The target was an ABM domain-containing protein from Alphaproteobacteria.

Target sequence: MIRVTGEFRLPAESLGAATEPMARVIAASRVEPGCLGYAYAQDVLEPGLFRVMESWTDRAALDAHFTRPHMKRWQEERAALGLTGRTVSAHVVGASEVL

Starting nanobody, numbered sequentially: EVQLVESGGGLVQPGGSLRLSCAASGRTSSIYLMAWFRQAPGQEREFVAGILLGTGLPLYADSVRGRFTNSRDNSKNTLYLQMNSLRAEDTAVYYCAAIGLTGFYSYDPDNRGVYWGQGTLVTVSS

Structure prediction before any mutation:
Amino acid sequence: MIRVTGEFRLPAESLGAATEPMARVIAASRVEPGCLGYAYAQDVLEPGLFRVMESWTDRAALDAHFTRPHMKRWQEERAALGLTGRTVSAHVVGASEVL
Amino acid sequence: EVQLVESGGGLVQPGGSLRLSCAASGRTSSIYLMAWFRQAPGQEREFVAGILLGTGLPLYADSVRGRFTNSRDNSKNTLYLQMNSLRAEDTAVYYCAAIGLTGFYSYDPDNRGVYWGQGTLVTVSS
Repeated sequence: MIRVTGEFRLPAESLGAATEPMARVIAASRVEPGCLGYAYAQDVLEPGLFRVMESWTDRAALDAHFTRPHMKRWQEERAALGLTGRTVSAHVVGASEVL
Repeated sequence: EVQLVESGGGLVQPGGSLRLSCAASGRTSSIYLMAWFRQAPGQEREFVAGILLGTGLPLYADSVRGRFTNSRDNSKNTLYLQMNSLRAEDTAVYYCAAIGLTGFYSYDPDNRGVYWGQGTLVTVSS
């Protein structure tokens, strides 16, 4: 299983306009083959800072994700919204345990 | 489980209208997004429209914005898609989807929290 973690920033003036584009890319990504989870969350301590969390069955599913039309559209939309500071990492993870 | 049943597909002329329905039943409390996807022959399934259940925010693909309208009846747990000004390129099987959080945080990788209906065919032809 592949876990993706990351962050990005949006300017305060873009936050209202960003909600629909983010919801669209999240919805489309959640239904991709091999997507186990896909979320953006705003950090409670820093307005405009978003935390990225994704889960994928394998690396092939993650690689296919970057070629999807909805990802290409989101890349255009996020540039227009002034998104900065994007850093994401993939992690190979084992079985999960409920705490 | 969540079960979804679509209805309202059919044959319609270009410029015509159809209204699709998606009735949801079962364990719907964890669902945060209901959406319509469509698949034309030889193409991948694509997002059409959706509604965030918490805020009621409607979502539309660029290709349908201004022509299609989402609505929801909470009392019947039903999502509607009003499709106006239909075009030949709108011809597809339309699927209702319900998307929940449980698939993301579940230890069961076979339960991704995404549920599909059977699909309803929309044909736009002269």

All structures and effects here come from computational prediction, and real binding may differ.

Ile99Pro/Phe104Ile/Arg112Lys, all in CDR3, underperformed the starting reference in silico by a wide margin. Pro99 lost isoleucine's contacts with the target's Ala27 and Arg30, and Ile104 only grazed a patch where phenylalanine had covered target Gly37, Met53 and Glu54. Lys112 kept none of arginine's hydrogen bonds to target Arg30, Glu32 and Cys35. Any of these losses could have contributed.

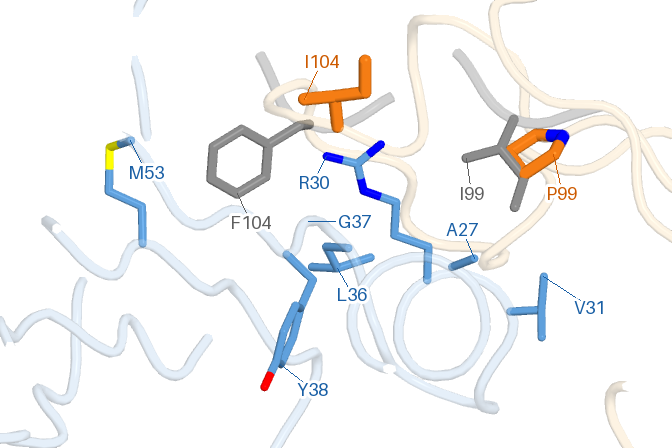
Phe104Ile and Ile99Pro near target Ala27, Arg30, Gly37 and Met53, with old side chains gray, new ones orange and target residues blue. Here and below, any dashes link polar atoms that lie close in one sampled model; the text goes by what most predictions agree on, which may be fewer bonds.

For Tyr107Phe/Arg112Leu in CDR3, the predicted effect was negative. Residue 107 shifted from the target's Ser96 to Arg3. Leu112 retained the main-chain bond to target Arg30 and the contact with Leu36, but a hydrocarbon side chain cannot donate hydrogen bonds, and those to the Glu32 and Cys35 backbone disappeared. That was plausibly the cost.

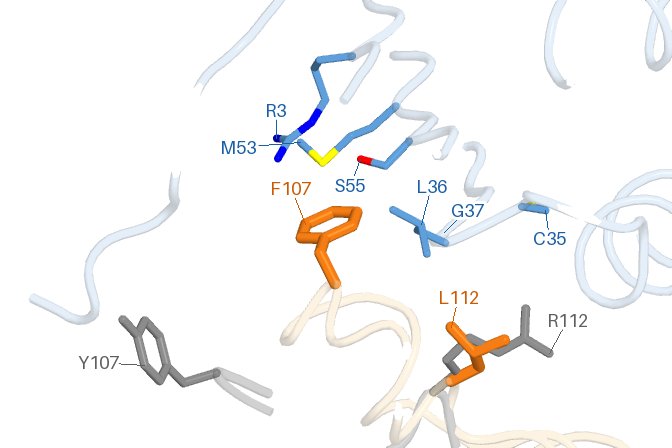
Tyr107Phe and Arg112Leu near target Arg3, Cys35 and Leu36, with the old binder overlaid on the new pose.

Tyr32Lys/Gly113Gln underperformed in silico. In CDR1, lysine gave up tyrosine's hydrogen bond to the target's Arg30, whose positive charge it shares. In CDR3, Gln113 bonded to the backbone of target Arg30, Cys35 and Gly37, but the neighboring binder Arg112 lost contact with Arg30 and Leu36, so the new bonds may have come at the expense of useful ones.

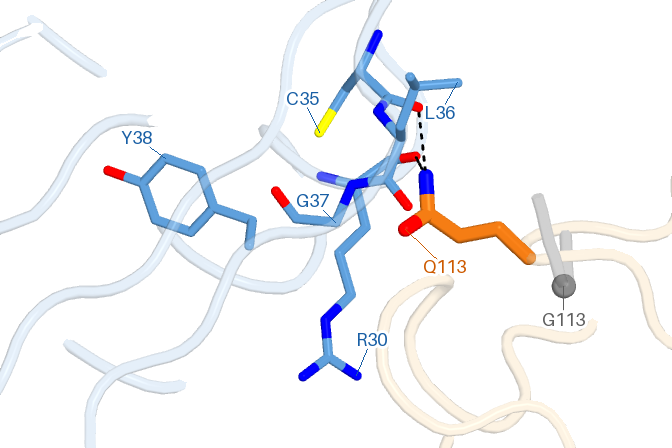
Gly113Gln beside target Arg30, Cys35 and Gly37.

Pro58Leu/Gly113Phe had a negative predicted effect. CDR2 residue 58 only brushed the target's Glu20 either way. Phe113 lay against target Arg30, Leu36 and Gly37, while binder Arg112 lost the same two contacts as with glutamine, suggesting that a large residue at 113 competes with it for space.

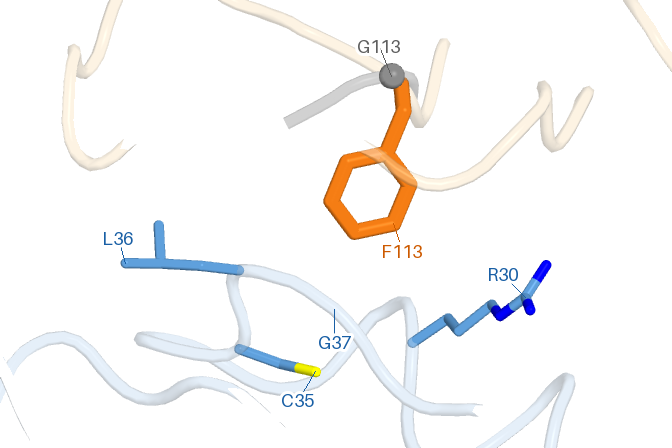
Gly113Phe beside target Arg30, Leu36 and Gly37.

The CDR3 pair Gly100His/Tyr105Phe underperformed the reference in silico. Phe105 kept the target's Met53 and added Arg3. His100, however, lost glycine's main-chain bond to target Arg30, and binder Ile99 came away from Ala27 and Arg30, perhaps because the loop had to accommodate the ring.

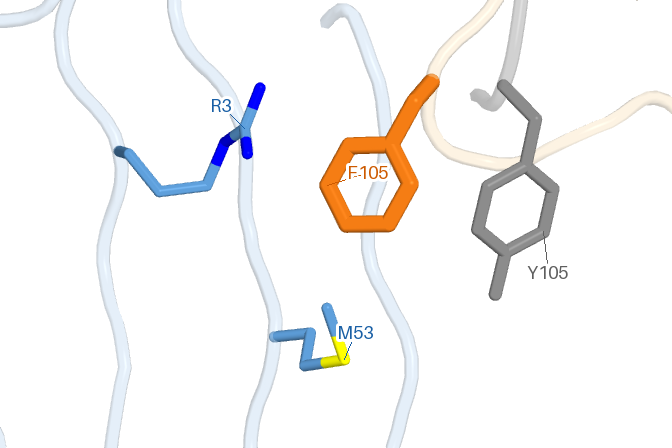
Tyr105Phe beside target Arg3 and Met53.

With Gly100Val/Gly103Asn in CDR3, the predicted effect was about neutral, and the reference stayed. Val100 also lost the bond to the target's Arg30, and Asn103 dropped a marginal contact with Leu36. Here binder Ile99 held its place and Arg112 gained a bond to the Arg30 backbone, which may have compensated.

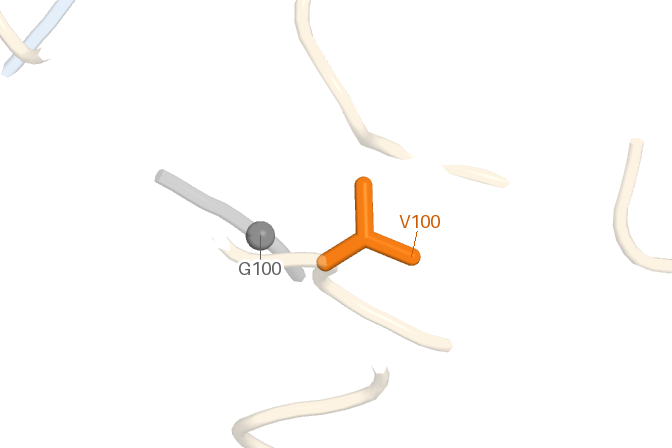
Gly100Val, with no target residue close enough to draw.

Tyr105Leu/Tyr107Val performed much like the reference in silico and was not adopted. Leu105 left the target's Met53, while Val107 traded Ser96 for Met1. Neither CDR3 tyrosine therefore seemed essential.

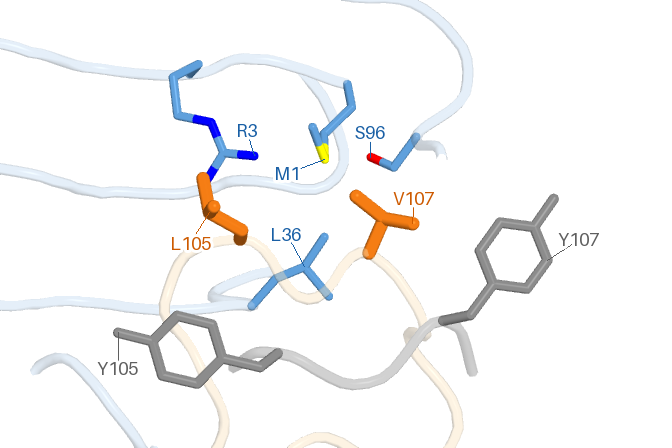
Tyr105Leu and Tyr107Val near target Met1, Arg3 and Ser96, with the old binder overlaid on the new pose.

For Tyr32Leu/Ile99Asn, the predicted effect was strongly negative. The complex could not be modelled reliably, so only the old contacts offered clues. Leucine could not reproduce the tyrosine's hydrogen bond to the target's Arg30, and polar asparagine was probably a poor replacement for isoleucine against Ala27.

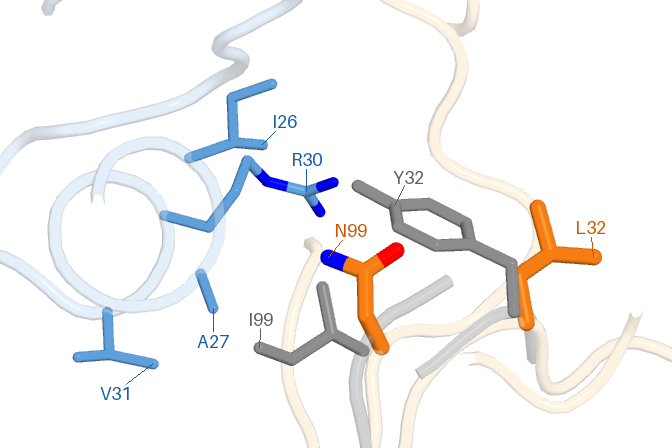
Tyr32Leu and Ile99Asn near target Ala27 and Arg30, with the variant overlaid on the earlier pose.

Tyr107Val/Gly113Ser badly underperformed in silico. Val107 touched the target's Met1 and Ser96, and Ser113 made no lasting contact. Elsewhere, binder Gly100, Phe104 and Leu52 lost contact with target Arg30, Gly37 and Ala23, respectively. Val107 had been tolerated earlier, which cast suspicion on serine, possibly through lost backbone flexibility, although its effect was not isolated.

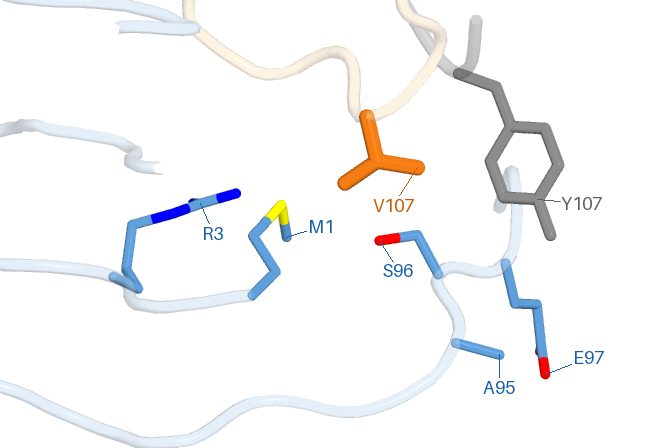
Tyr107Val near target Met1, Arg3 and Ser96.

Gly103Thr/Tyr105Gly/Tyr107Phe outperformed in silico and became the reference. Thr103 made no stable contact, Gly105 gave up the target's Met53, and Phe107 settled against Met1 and Leu36. The unchanged binder Thr102 now hydrogen-bonded to target Arg30 and touched Gly37. CDR3 may have rearranged into a better fit, though no single substitution could be credited.

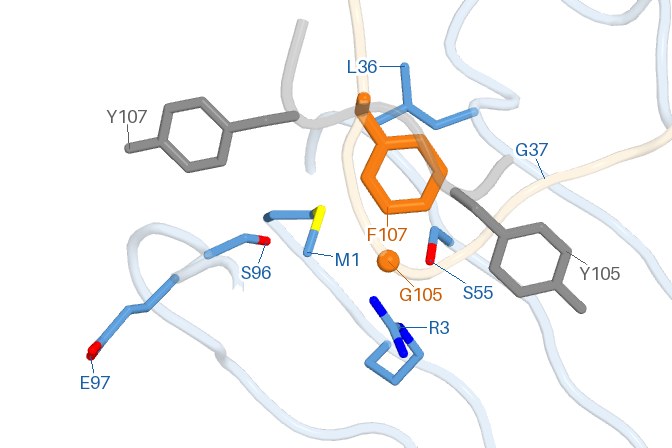
Tyr105Gly and Tyr107Phe near target Met1, Leu36 and Ser96.

The predicted effect of Ile99Leu/Thr102Ile in CDR3 was positive, and both were carried forward. Leu99 kept the contacts with the target's Ala27 and Arg30. Ile102 exchanged threonine's hydrogen bond for nonpolar contact with Arg30 and stayed against Gly37. Arginine has a long aliphatic stem, which these two hydrophobic side chains may have covered better.

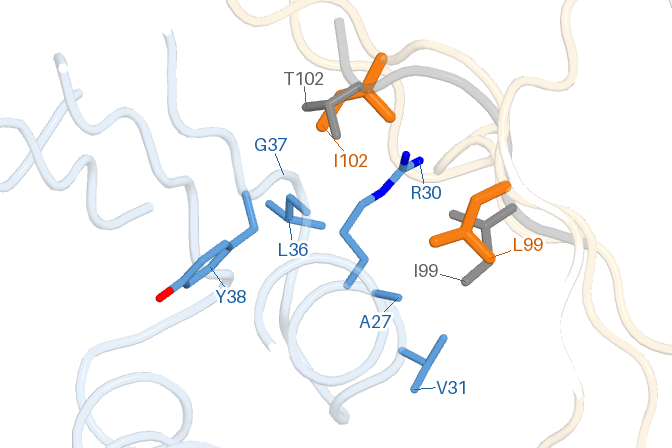
Ile99Leu and Thr102Ile around target Ala27, Arg30 and Gly37.

Leu33Gly/Leu52Glu/Ile102Arg underperformed the new reference severely in silico. No dependable binding geometry emerged. Each of the three CDRs lost a hydrophobic side chain: Leu33 had rested on the target's Ala27, Leu52 on Ala23, and Ile102 on Arg30 and Gly37. A cavity, a charge against alanine and repulsion from Arg30 were all possible causes.

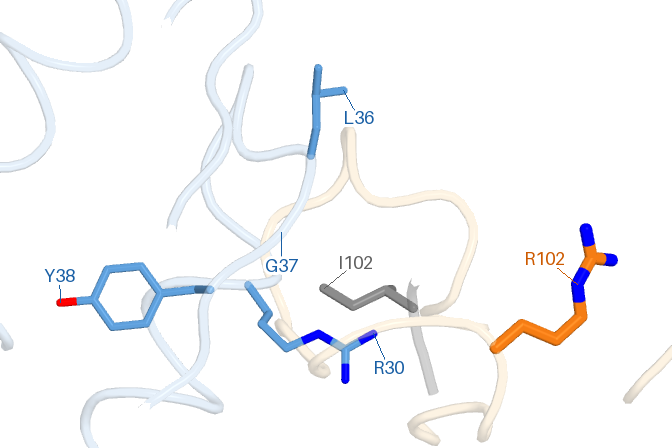
Ile102Arg near target Arg30 and Gly37, with the variant overlaid on the earlier pose.

Pro58Arg/Leu99Asn had a large negative predicted effect. The binder's placement was again uncertain. Pro58 had been peripheral, whereas Leu99 had covered the target's Ala27 and Arg30. Both variants with Asn99 behaved this way, suggesting that the position needs a nonpolar side chain.

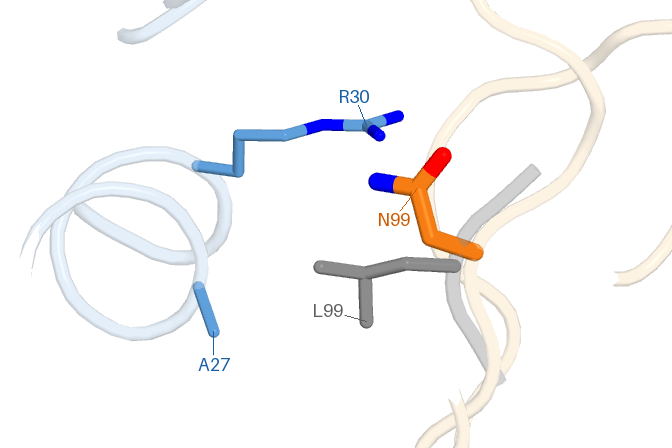
Leu99Asn near target Ala27 and Arg30, with the variant overlaid on the earlier pose.

Gly100Val/Val114Ala in CDR3 underperformed in silico. Ala114, like valine, only skimmed the target's Val31. Val100 lost the bond to target Arg30, and binder Leu99 slid from Arg30 toward Val31, while framework Phe47 left Ala27. Since Val100 had been tolerated before, the penalty may have come from Ala114 or from the altered loop around it.

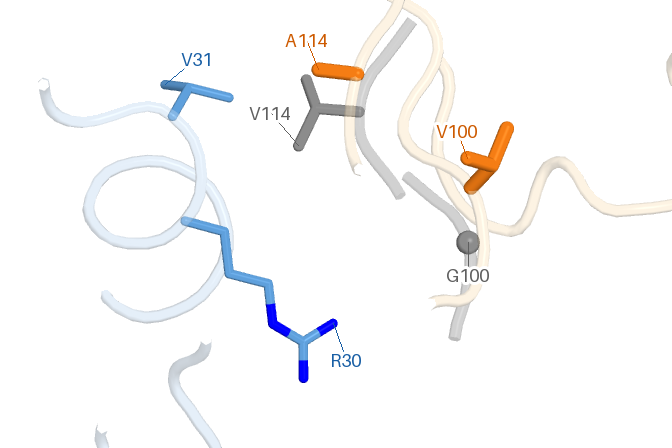
Gly100Val and Val114Ala near target Arg30 and Val31.

For Leu59Gly/Phe104Arg, the predicted effect was sharply negative. The model found no convincing arrangement of the complex. Glycine removed a CDR2 side chain that had covered the target's Glu20 and Ala23. Arginine replaced a ring spanning target Gly37, Tyr38, Ala39, Met53 and Glu54, and probably brought an unwelcome charge near Arg3.

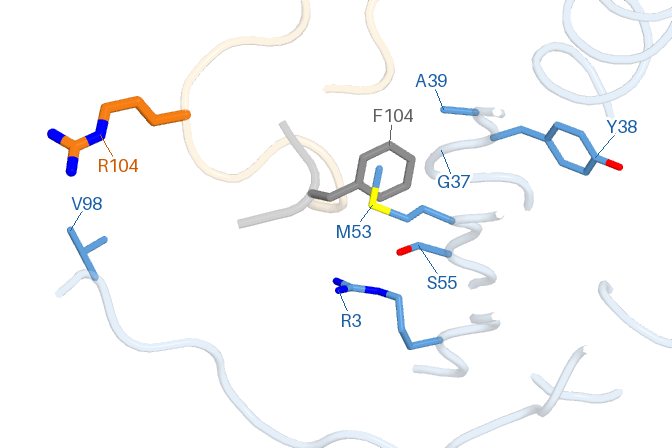
Phe104Arg near target Arg3, Tyr38 and Met53, with the variant overlaid on the earlier pose.

Phe104Trp/Phe107Arg outperformed the reference in silico and was kept. Trp104 preserved phenylalanine's contacts, including a main-chain bond to the target's Arg3, and its larger ring also reached Ser55. Arg107 left target Leu36 but stayed against Met1 and hydrogen-bonded to the backbone of Val93 and Gly94. Either the broader ring or the new bonds could have helped.

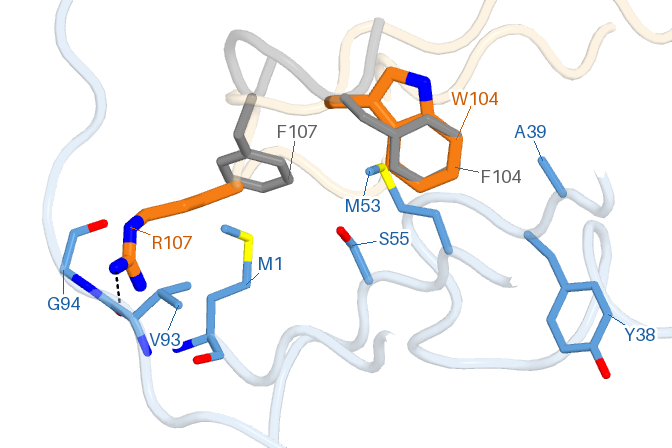
Phe104Trp and Phe107Arg near target Met1, Met53, Ser55, Val93 and Gly94.

That variant was the best overall and far outperformed the start in silico, with a confidently modelled interface. It carried Ile99Leu/Thr102Ile/Gly103Thr/Phe104Trp/Tyr105Gly/Tyr107Arg, all in CDR3.

Final sequence: EVQLVESGGGLVQPGGSLRLSCAASGRTSSIYLMAWFRQAPGQEREFVAGILLGTGLPLYADSVRGRFTNSRDNSKNTLYLQMNSLRAEDTAVYYCAALGLITWGSRDPDNRGVYWGQGTLVTVSS

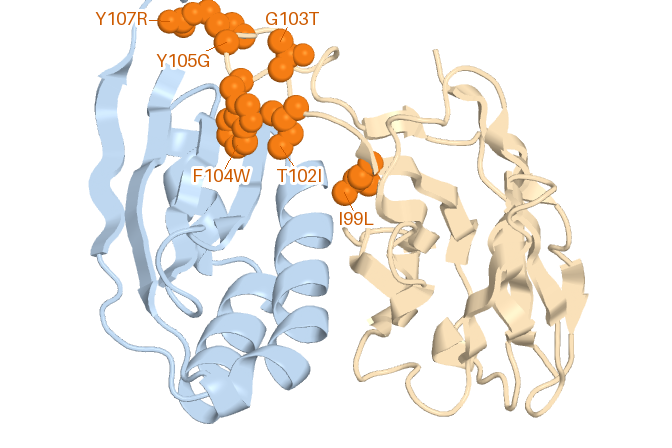
The final complex, with the target pale blue, the binder pale orange and side chains that differ from the start as orange spheres.

The predictions favored hydrophobic cover for the target helix running from Thr19 to Val31, supplied by binder Leu33, Leu52, Leu57, Leu59 and Leu99 together with framework Phe37, Phe47 and Trp116. Target Arg30 was the hub, with Leu99 and Ile102 against it and hydrogen bonds from Tyr32 and the CDR3 backbone. Framework Glu44, Asp62 and Arg65 formed salt bridges with target Arg68, Arg73 and Glu20, respectively, but were never varied.

Within CDR3, the predictions preferred a large aromatic at 104 for the target strands around Ala39 and Met53, and arginine at 112 to bond to the Glu32 and Cys35 backbone. Positions 105 and 107 were more permissive, with glycine and arginine in the best design. Because substitutions always came in groups, the warnings apply to combinations: the predictions disfavored variants that put proline or asparagine at 99, replaced Tyr32, Arg112 or Gly113, or swapped the interface's hydrophobic side chains at 33, 52, 59, 102 and 104 for glycine or a charge.